# Changing a nanobody against 7,8-dihydroneopterin aldolase

The target is 7,8-dihydroneopterin aldolase from Gammaproteobacteria.

Target sequence: MDCVFIEGLEVEAIIGVLDWERTVEQRLLVDLDLGWDNRRPATSGALEDALDYAAVAGVARDCLREGRFHLLETAAEELASVLNERFGVTYRRIVLRKPGAVPGTKSVGVTIVRGGEA

Starting nanobody, numbered sequentially along the chain: QVQLVESGGGLVQPGGSLRLSCAASGFTLRYFDMYWVRQAPGKGPEWLSHMSFFSGKTKYTDSVKGRFTISRDNAKNTLYLQMNSLKPDDTAVYYCVALGVGYGAPDYWGQGTQVTVSS

Predicted starting complex, target first:
């Protein structure tokens, strides 16, 4: 499946349920793999046939910054919905990571996949 | 299919109030940056108010600031414009708009609702 991807998008966001988490921004890392037929823009040369990955990154950043989510699971689910509705992408693999949130780990996080293979 | 349908326009006297509604279907309103835009006869479109997606932060052009209020009911998937202290210069067709972002992304416009401020 052809995809457009974003790897390692950094977002400062309010995330978590603990009292300190509601007032202190934490760094999140975002990976996105978004299904897109890249043959169309490759053939047409038309910019409007391509998925605008800069716009995707901006929307993803804004969603996570403004959402002030309690759970990573909720954040990932809402982001998946926003990307589907604003960009028309069906297949979405989203990884949200909290670097260094658990001592001794590089990161902890969630992965979701929506619009899986038929 | 995506639709935006405005309602609540009409004839009102100067100093009066109206509340416009914009019902959205086919998409989730809070996932989009939403705007109210008006167009008076013989003039270009005037972008009056903005509500950002998710947070719902609002901005207003100077001509309506303090008189108009944009709001949103996510449960009804509906955007509102409360218009107070109306003036004859507010006479226009009022549209709600969801802007697309990125290449080739469509903007969604309603059909418009006429507001006429006249004695």

All structures and binding outcomes here are computed predictions, not laboratory measurements.

## CDR2 and the target's D62 and E66

What does S52K do in the binder's CDR2? Predicted affinity rises. S52 has no lasting contact with the target, whereas K52 lies against the target's D62 and E66 and forms a salt bridge with D62. A long, positive side chain seems to suit this acidic patch, and the variant becomes the working design.

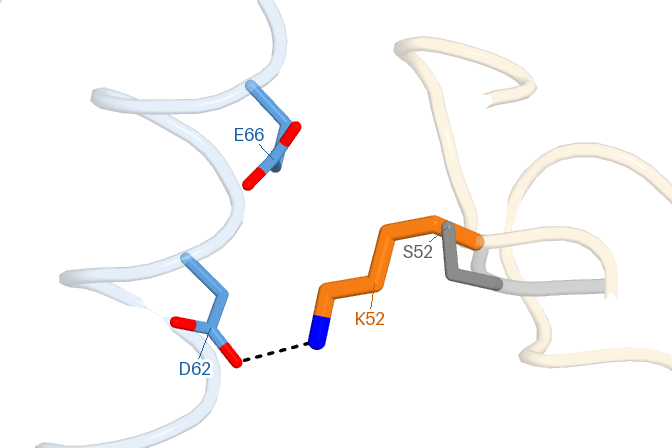
S52K beside target D62 and E66, with the old side chain gray, the new one orange and target residues blue. Here and below, any dashes link polar atoms that lie close in one sampled model; a bond that most other predictions lack is treated as absent in the text.

How do F27V and S55Y fare together? The variant comes out far behind in the prediction and is dropped. Binder position 27 only grazes target E85 either way. Y55 lies against target E66 and R68 but lacks serine's hydrogen bond to E66, while the binder's F32 and F54 lose contact with target E85 and E66, respectively. The missing bond may matter, though the two changes cannot be separated.

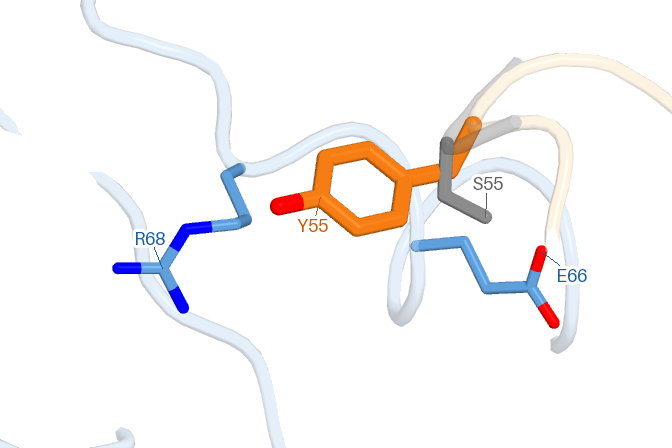
S55Y with target E66 and R68.

## Around the target's E85 and R86

Does V101T in CDR3 make a difference? It is predicted to be neutral. Threonine keeps valine's contact with target F87 and adds packing and a hydrogen bond with target R86. The cost of taking a hydroxyl out of water may offset that bond. The working design retains V101.

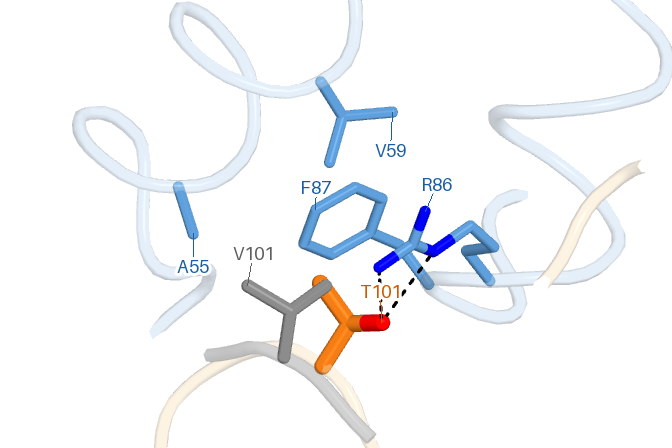
V101T with target A55, V59, R86 and F87.

What if two rings gain hydroxyls, through F32Y and F54Y? Predicted affinity falls, so neither is kept. Y32 still rests on target E85 and R86. Y54 gains a hydrogen bond to target E78 but leaves C63 and V82, and binder D33 loses its salt bridge with target R86. These losses plausibly outweigh the new bond, without singling out either change.

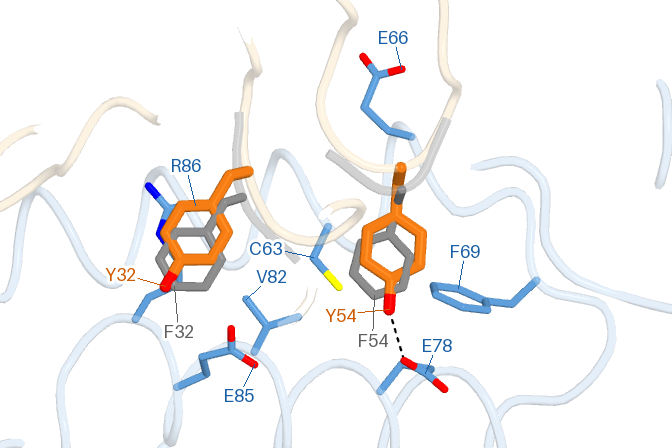
F54Y and F32Y with target C63, E66, F69, E78, V82, E85 and R86.

What follows from T28V in CDR1? The predicted effect is negative, and T28 stays. Threonine hydrogen-bonds to target E85 through both backbone and side chain. Valine, similar in shape, touches E85 but keeps only the backbone bond, suggesting that the hydroxyl is useful. Binder F54 also loses contact with target E66.

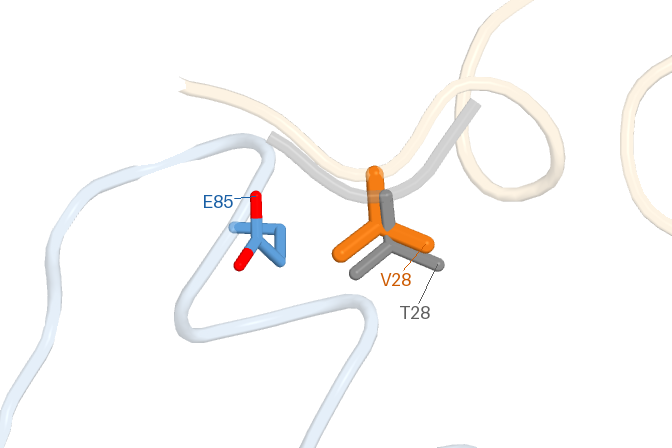
T28V with target E85.

How does T28L combine with F54G? The pair is predicted to be deleterious and is set aside. L28 again lacks the side-chain bond to target E85. Glycine gives up F54's packing against target C63, E66, F69, E78 and V82, and binder Y31 loses its hydrogen bond to E78. Either change could contribute.

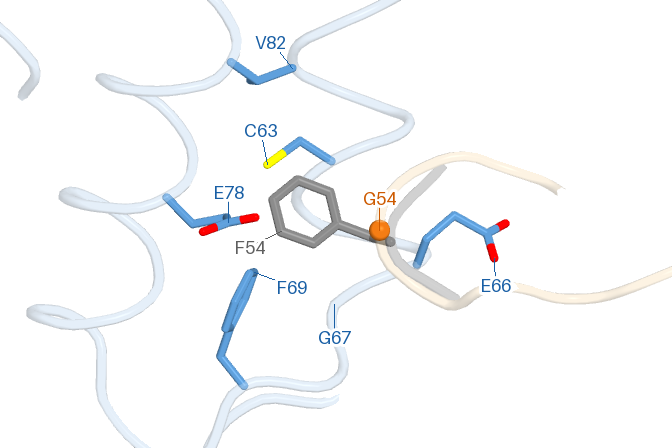
F54G with target C63, E66, G67, F69, E78 and V82.

## The CDR3 and CDR2 loops

What happens with G102R in CDR3? Predicted affinity is lower, so glycine remains. G102 brushes target D52 and A55, but arginine finds no stable partner, even with that aspartate nearby. Binder F54 also loses contact with target E66. Perhaps the loop needs glycine's small size or flexibility.

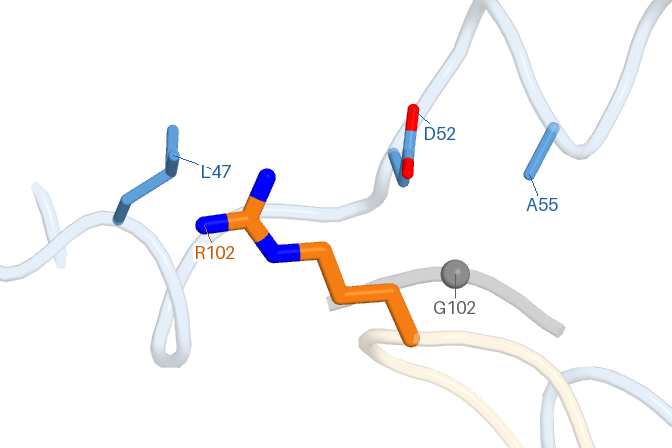
G102R with target L47, D52 and A55.

How does S55H in CDR2 compare? It comes out behind in the prediction and is not kept. Histidine still touches target E66 but, like tyrosine earlier, lacks serine's hydrogen bond to it. A small side chain probably places its donor more easily beside this carboxylate.

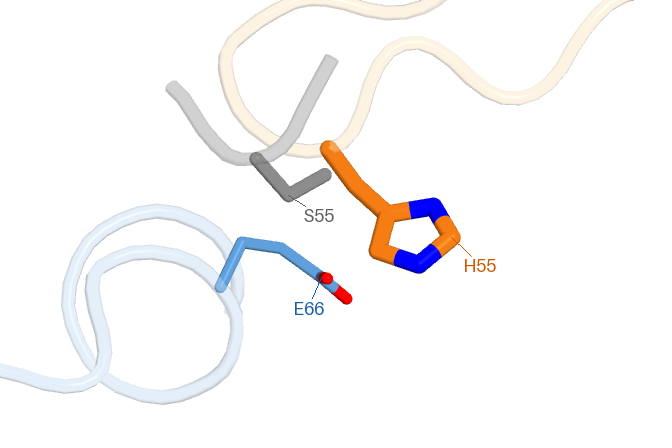
S55H with target E66.

What do G56D and L99H do together? Predicted affinity is higher, and both enter the working design. Binder position 56 has no persistent target contact before or after. Where L99 only skims target R86, H99 makes a backbone hydrogen bond with it, and binder K57 now settles against target E66. Either new contact could help, and neither change is tested alone.

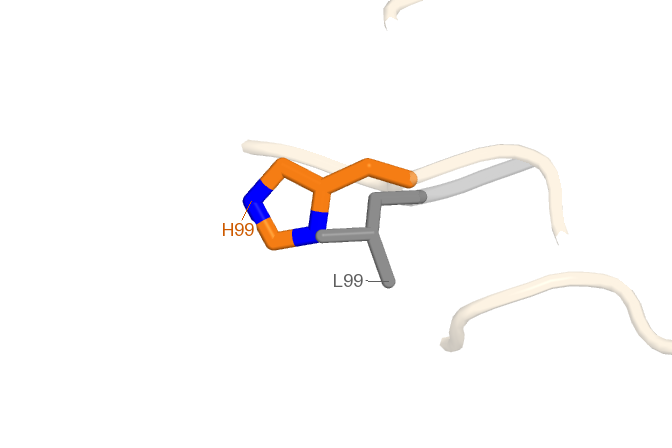
L99H, with no target residue close enough to be drawn.

With D56 and H99 in the binder, what does S55H do? Predicted affinity falls sharply, and S55 stays. The hydrogen bond to target E66 disappears again, and now the binder's K52, F54 and K57 also stop packing against E66. That wider disruption may explain why the same change costs more in this setting.

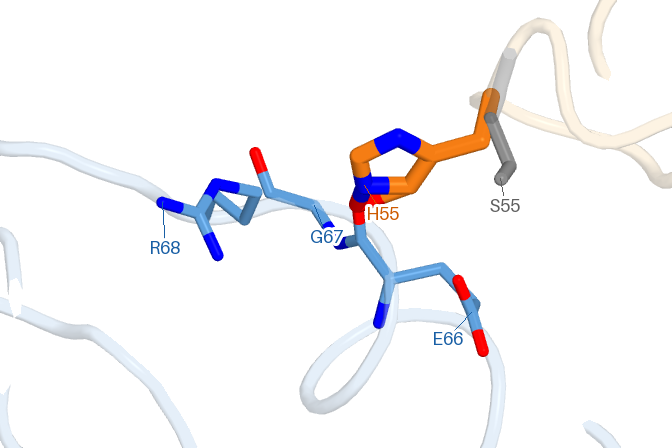
S55H with target E66, G67 and R68.

## CDR1 and its neighboring loops

What comes of pairing Y31F with F32Y? The predicted effect is negative, and the pair is discarded. F31 preserves tyrosine's packing against target S81, V82 and E85 and its backbone bond with R86, but cannot hydrogen-bond to E78. Y32 keeps contact with target R86 and loses E85. Both losses are plausible causes.

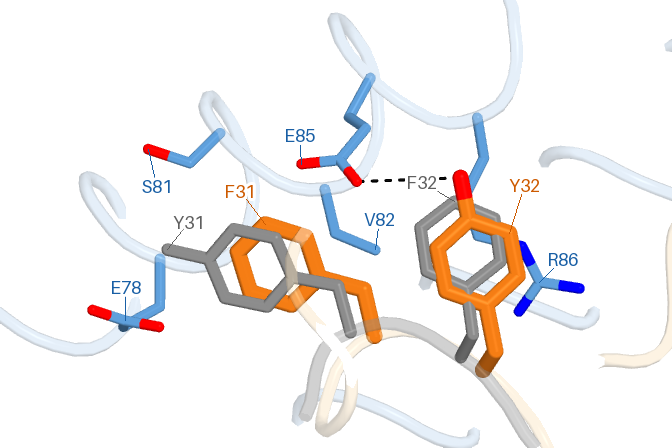
Y31F and F32Y with target E78, S81, V82, E85 and R86.

How does Y31D fare? It is predicted to be strongly deleterious and is dropped. The variant cannot be placed reliably on the target, so its contacts are unknown. A likely explanation is that aspartate removes the ring lying on target S81, V82 and E85 while bringing negative charge near E78 and E85.

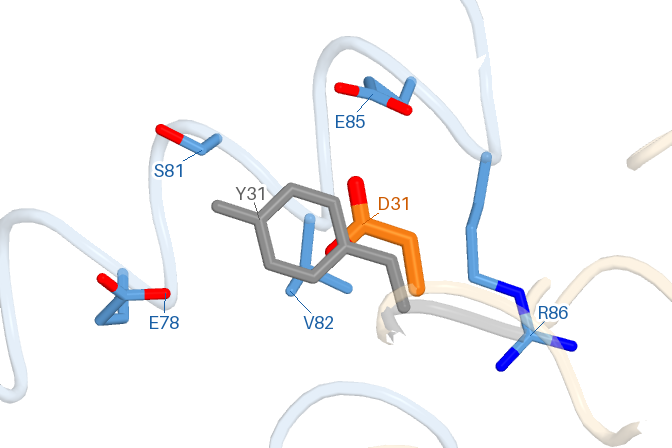
Y31D laid onto the earlier design's pose, with target E78, S81, V82, E85 and R86.

What is the effect of T28A? Predicted affinity falls, and threonine is retained. Alanine loses both the backbone and side-chain hydrogen bonds to target E85 and hardly reaches it. Together with the valine and leucine variants, this points to a preference for a hydrogen-bonding side chain here.

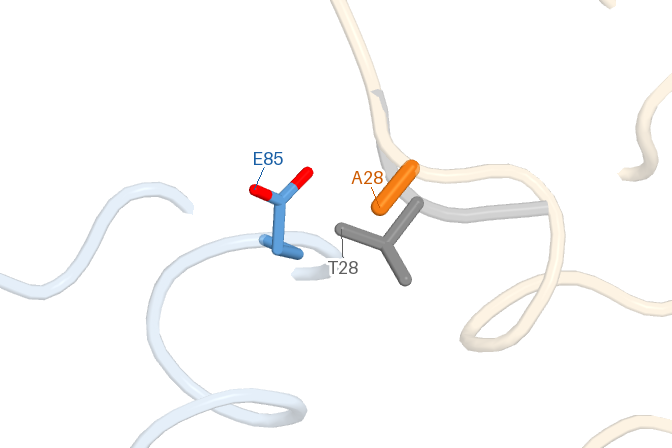
T28A with target E85.

What if F53R in CDR2 accompanies G102D in CDR3? Predicted affinity is far lower, and neither is adopted. No dependable bound arrangement emerges. F53 ordinarily rests against target V59, D62 and C63, a partly nonpolar surface that may suit arginine poorly, while aspartate at binder position 102 could repel target D52. Their separate effects are unknown.

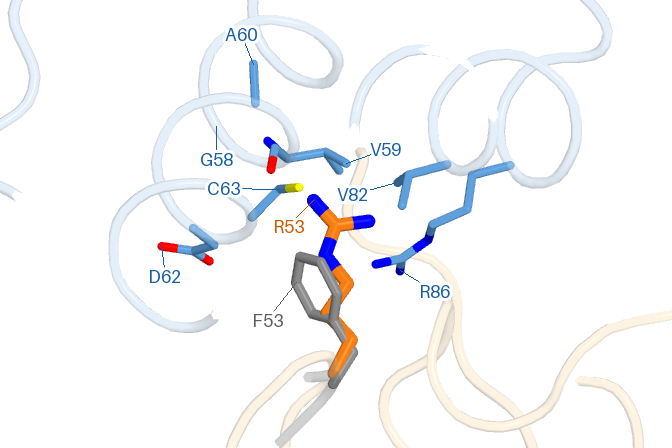
F53R laid onto the earlier design's pose, with target G58, V59, A60, D62, C63, V82 and R86.

Does R30K matter? Predicted affinity is about the same, and R30 stays. Arginine forms a salt bridge with target E78, which lysine scarcely contacts. That bridge may contribute little, or a nearby positive charge may be enough.

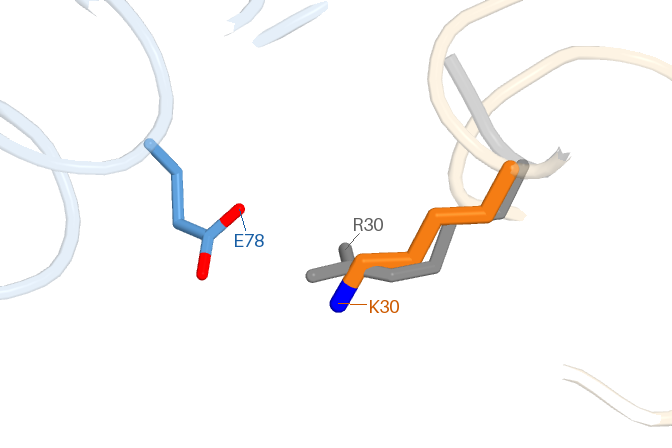
R30K with target E78.

How do D33I and K57R perform together? The predicted effect is strongly negative, so both are left out. Isoleucine abandons D33's salt bridge with target R86. R57 keeps lysine's bridge to target E66 but not its packing, and binder K52 loses its bridge to target D62. The broken charge pairs probably matter, though neither change is isolated.

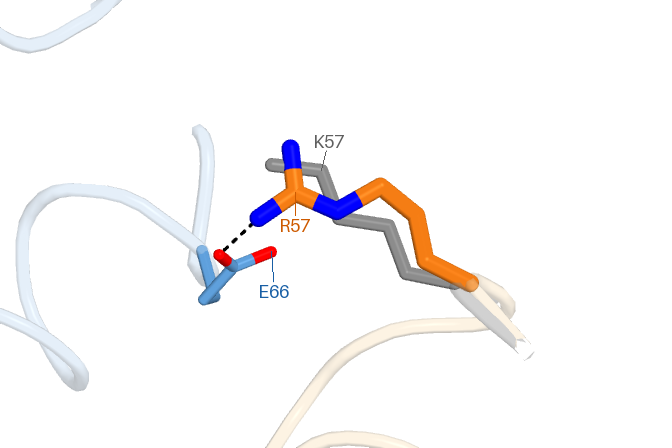
K57R with target E66.

## Binder side chains near the target's V82, L47 and C63

What does Y31I do? The variant comes out behind in the prediction, leaving Y31 in place. Isoleucine lies against target S81, V82, E85 and R86 and keeps the backbone bond with R86, but the hydrogen bond to E78 is gone. Nonpolar bulk alone apparently cannot replace tyrosine's ring and hydroxyl.

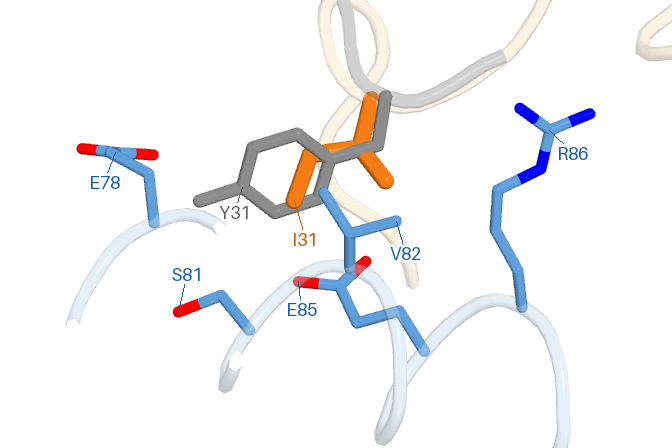
Y31I with target E78, S81, V82, E85 and R86.

And Y31F together with Y103L? Predicted affinity is lower, and both tyrosines stay. F31 again lacks the bond to target E78. Y103 covers target L47, E48, A50, L51 and D52, with a backbone bond to D52. Leucine instead meets target F87, which binder V101 no longer touches. Losses at either site could account for the result.

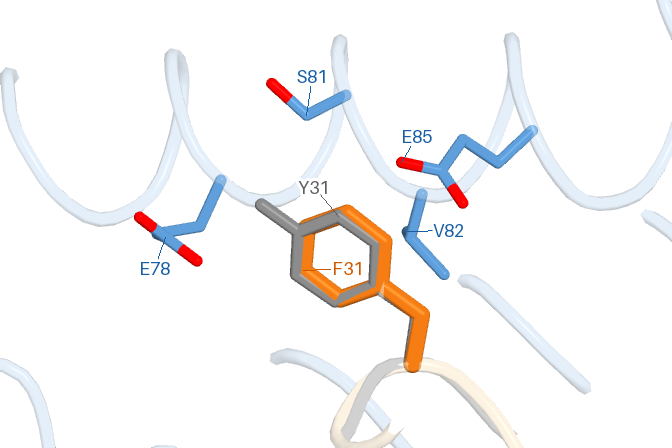
Y31F with target E78, S81, V82 and E85.

What happens with F54M in CDR2? It is predicted to be beneficial and joins the working design. Methionine retains phenylalanine's packing against target C63 and F69 while giving up E66, E78 and V82. The contacts alone do not explain the gain, though a flexible nonpolar chain may fit with less strain.

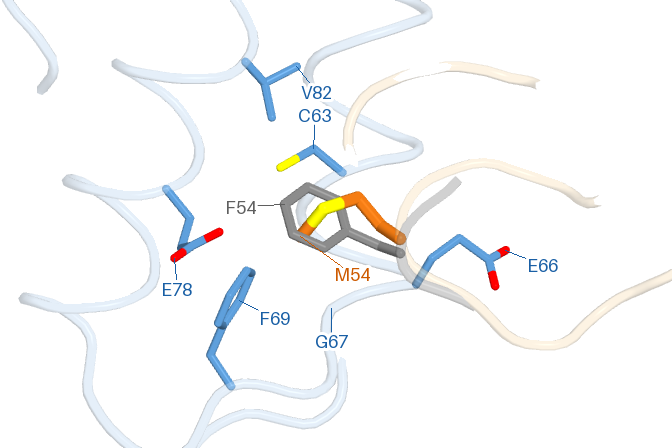
F54M with target C63, E66, G67, F69, E78 and V82.

## The whole interface

The best design carries S52K, F54M, G56D and L99H. It comes out far ahead of the start in the prediction, with a confidently modelled interface.

Final sequence: QVQLVESGGGLVQPGGSLRLSCAASGFTLRYFDMYWVRQAPGKGPEWLSHMKFMSDKTKYTDSVKGRFTISRDNAKNTLYLQMNSLKPDDTAVYYCVAHGVGYGAPDYWGQGTQVTVSS

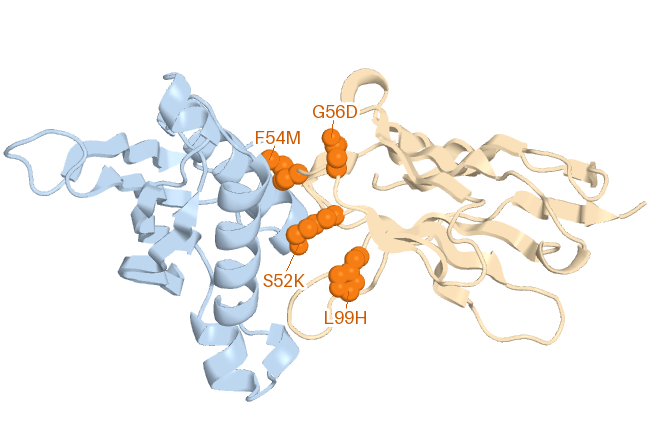
The final complex, with the target pale blue, the binder pale orange and side chains that differ from the start as orange spheres.

Along the target's E78 to R86 stretch, the predictions favor hydroxyl-bearing T28 and Y31 on the binder, bonded to E85 and E78. Binder F32, acidic D33 and H99 meet target R86, although their support comes only from paired changes.

At target D62 and E66, they favor positive binder residues, K52 and K57, with a small serine at 55, which in the final model touches E66 without its earlier hydrogen bond. Nonpolar F53 and M54 on the binder cover target V59, C63 and F69, while aromatic Y103 lies on the target's L47 to D52 region.

Binder positions 30 and 101 tolerate the conservative changes tried. The predictions argue against bulky rings at 55, nonpolar replacements at 28, aspartate or isoleucine at 31 and arginine at 102. Less certainly, because the changes come in pairs, they disfavor isoleucine at 33, arginine at 53, glycine or tyrosine at 54 and leucine at 103.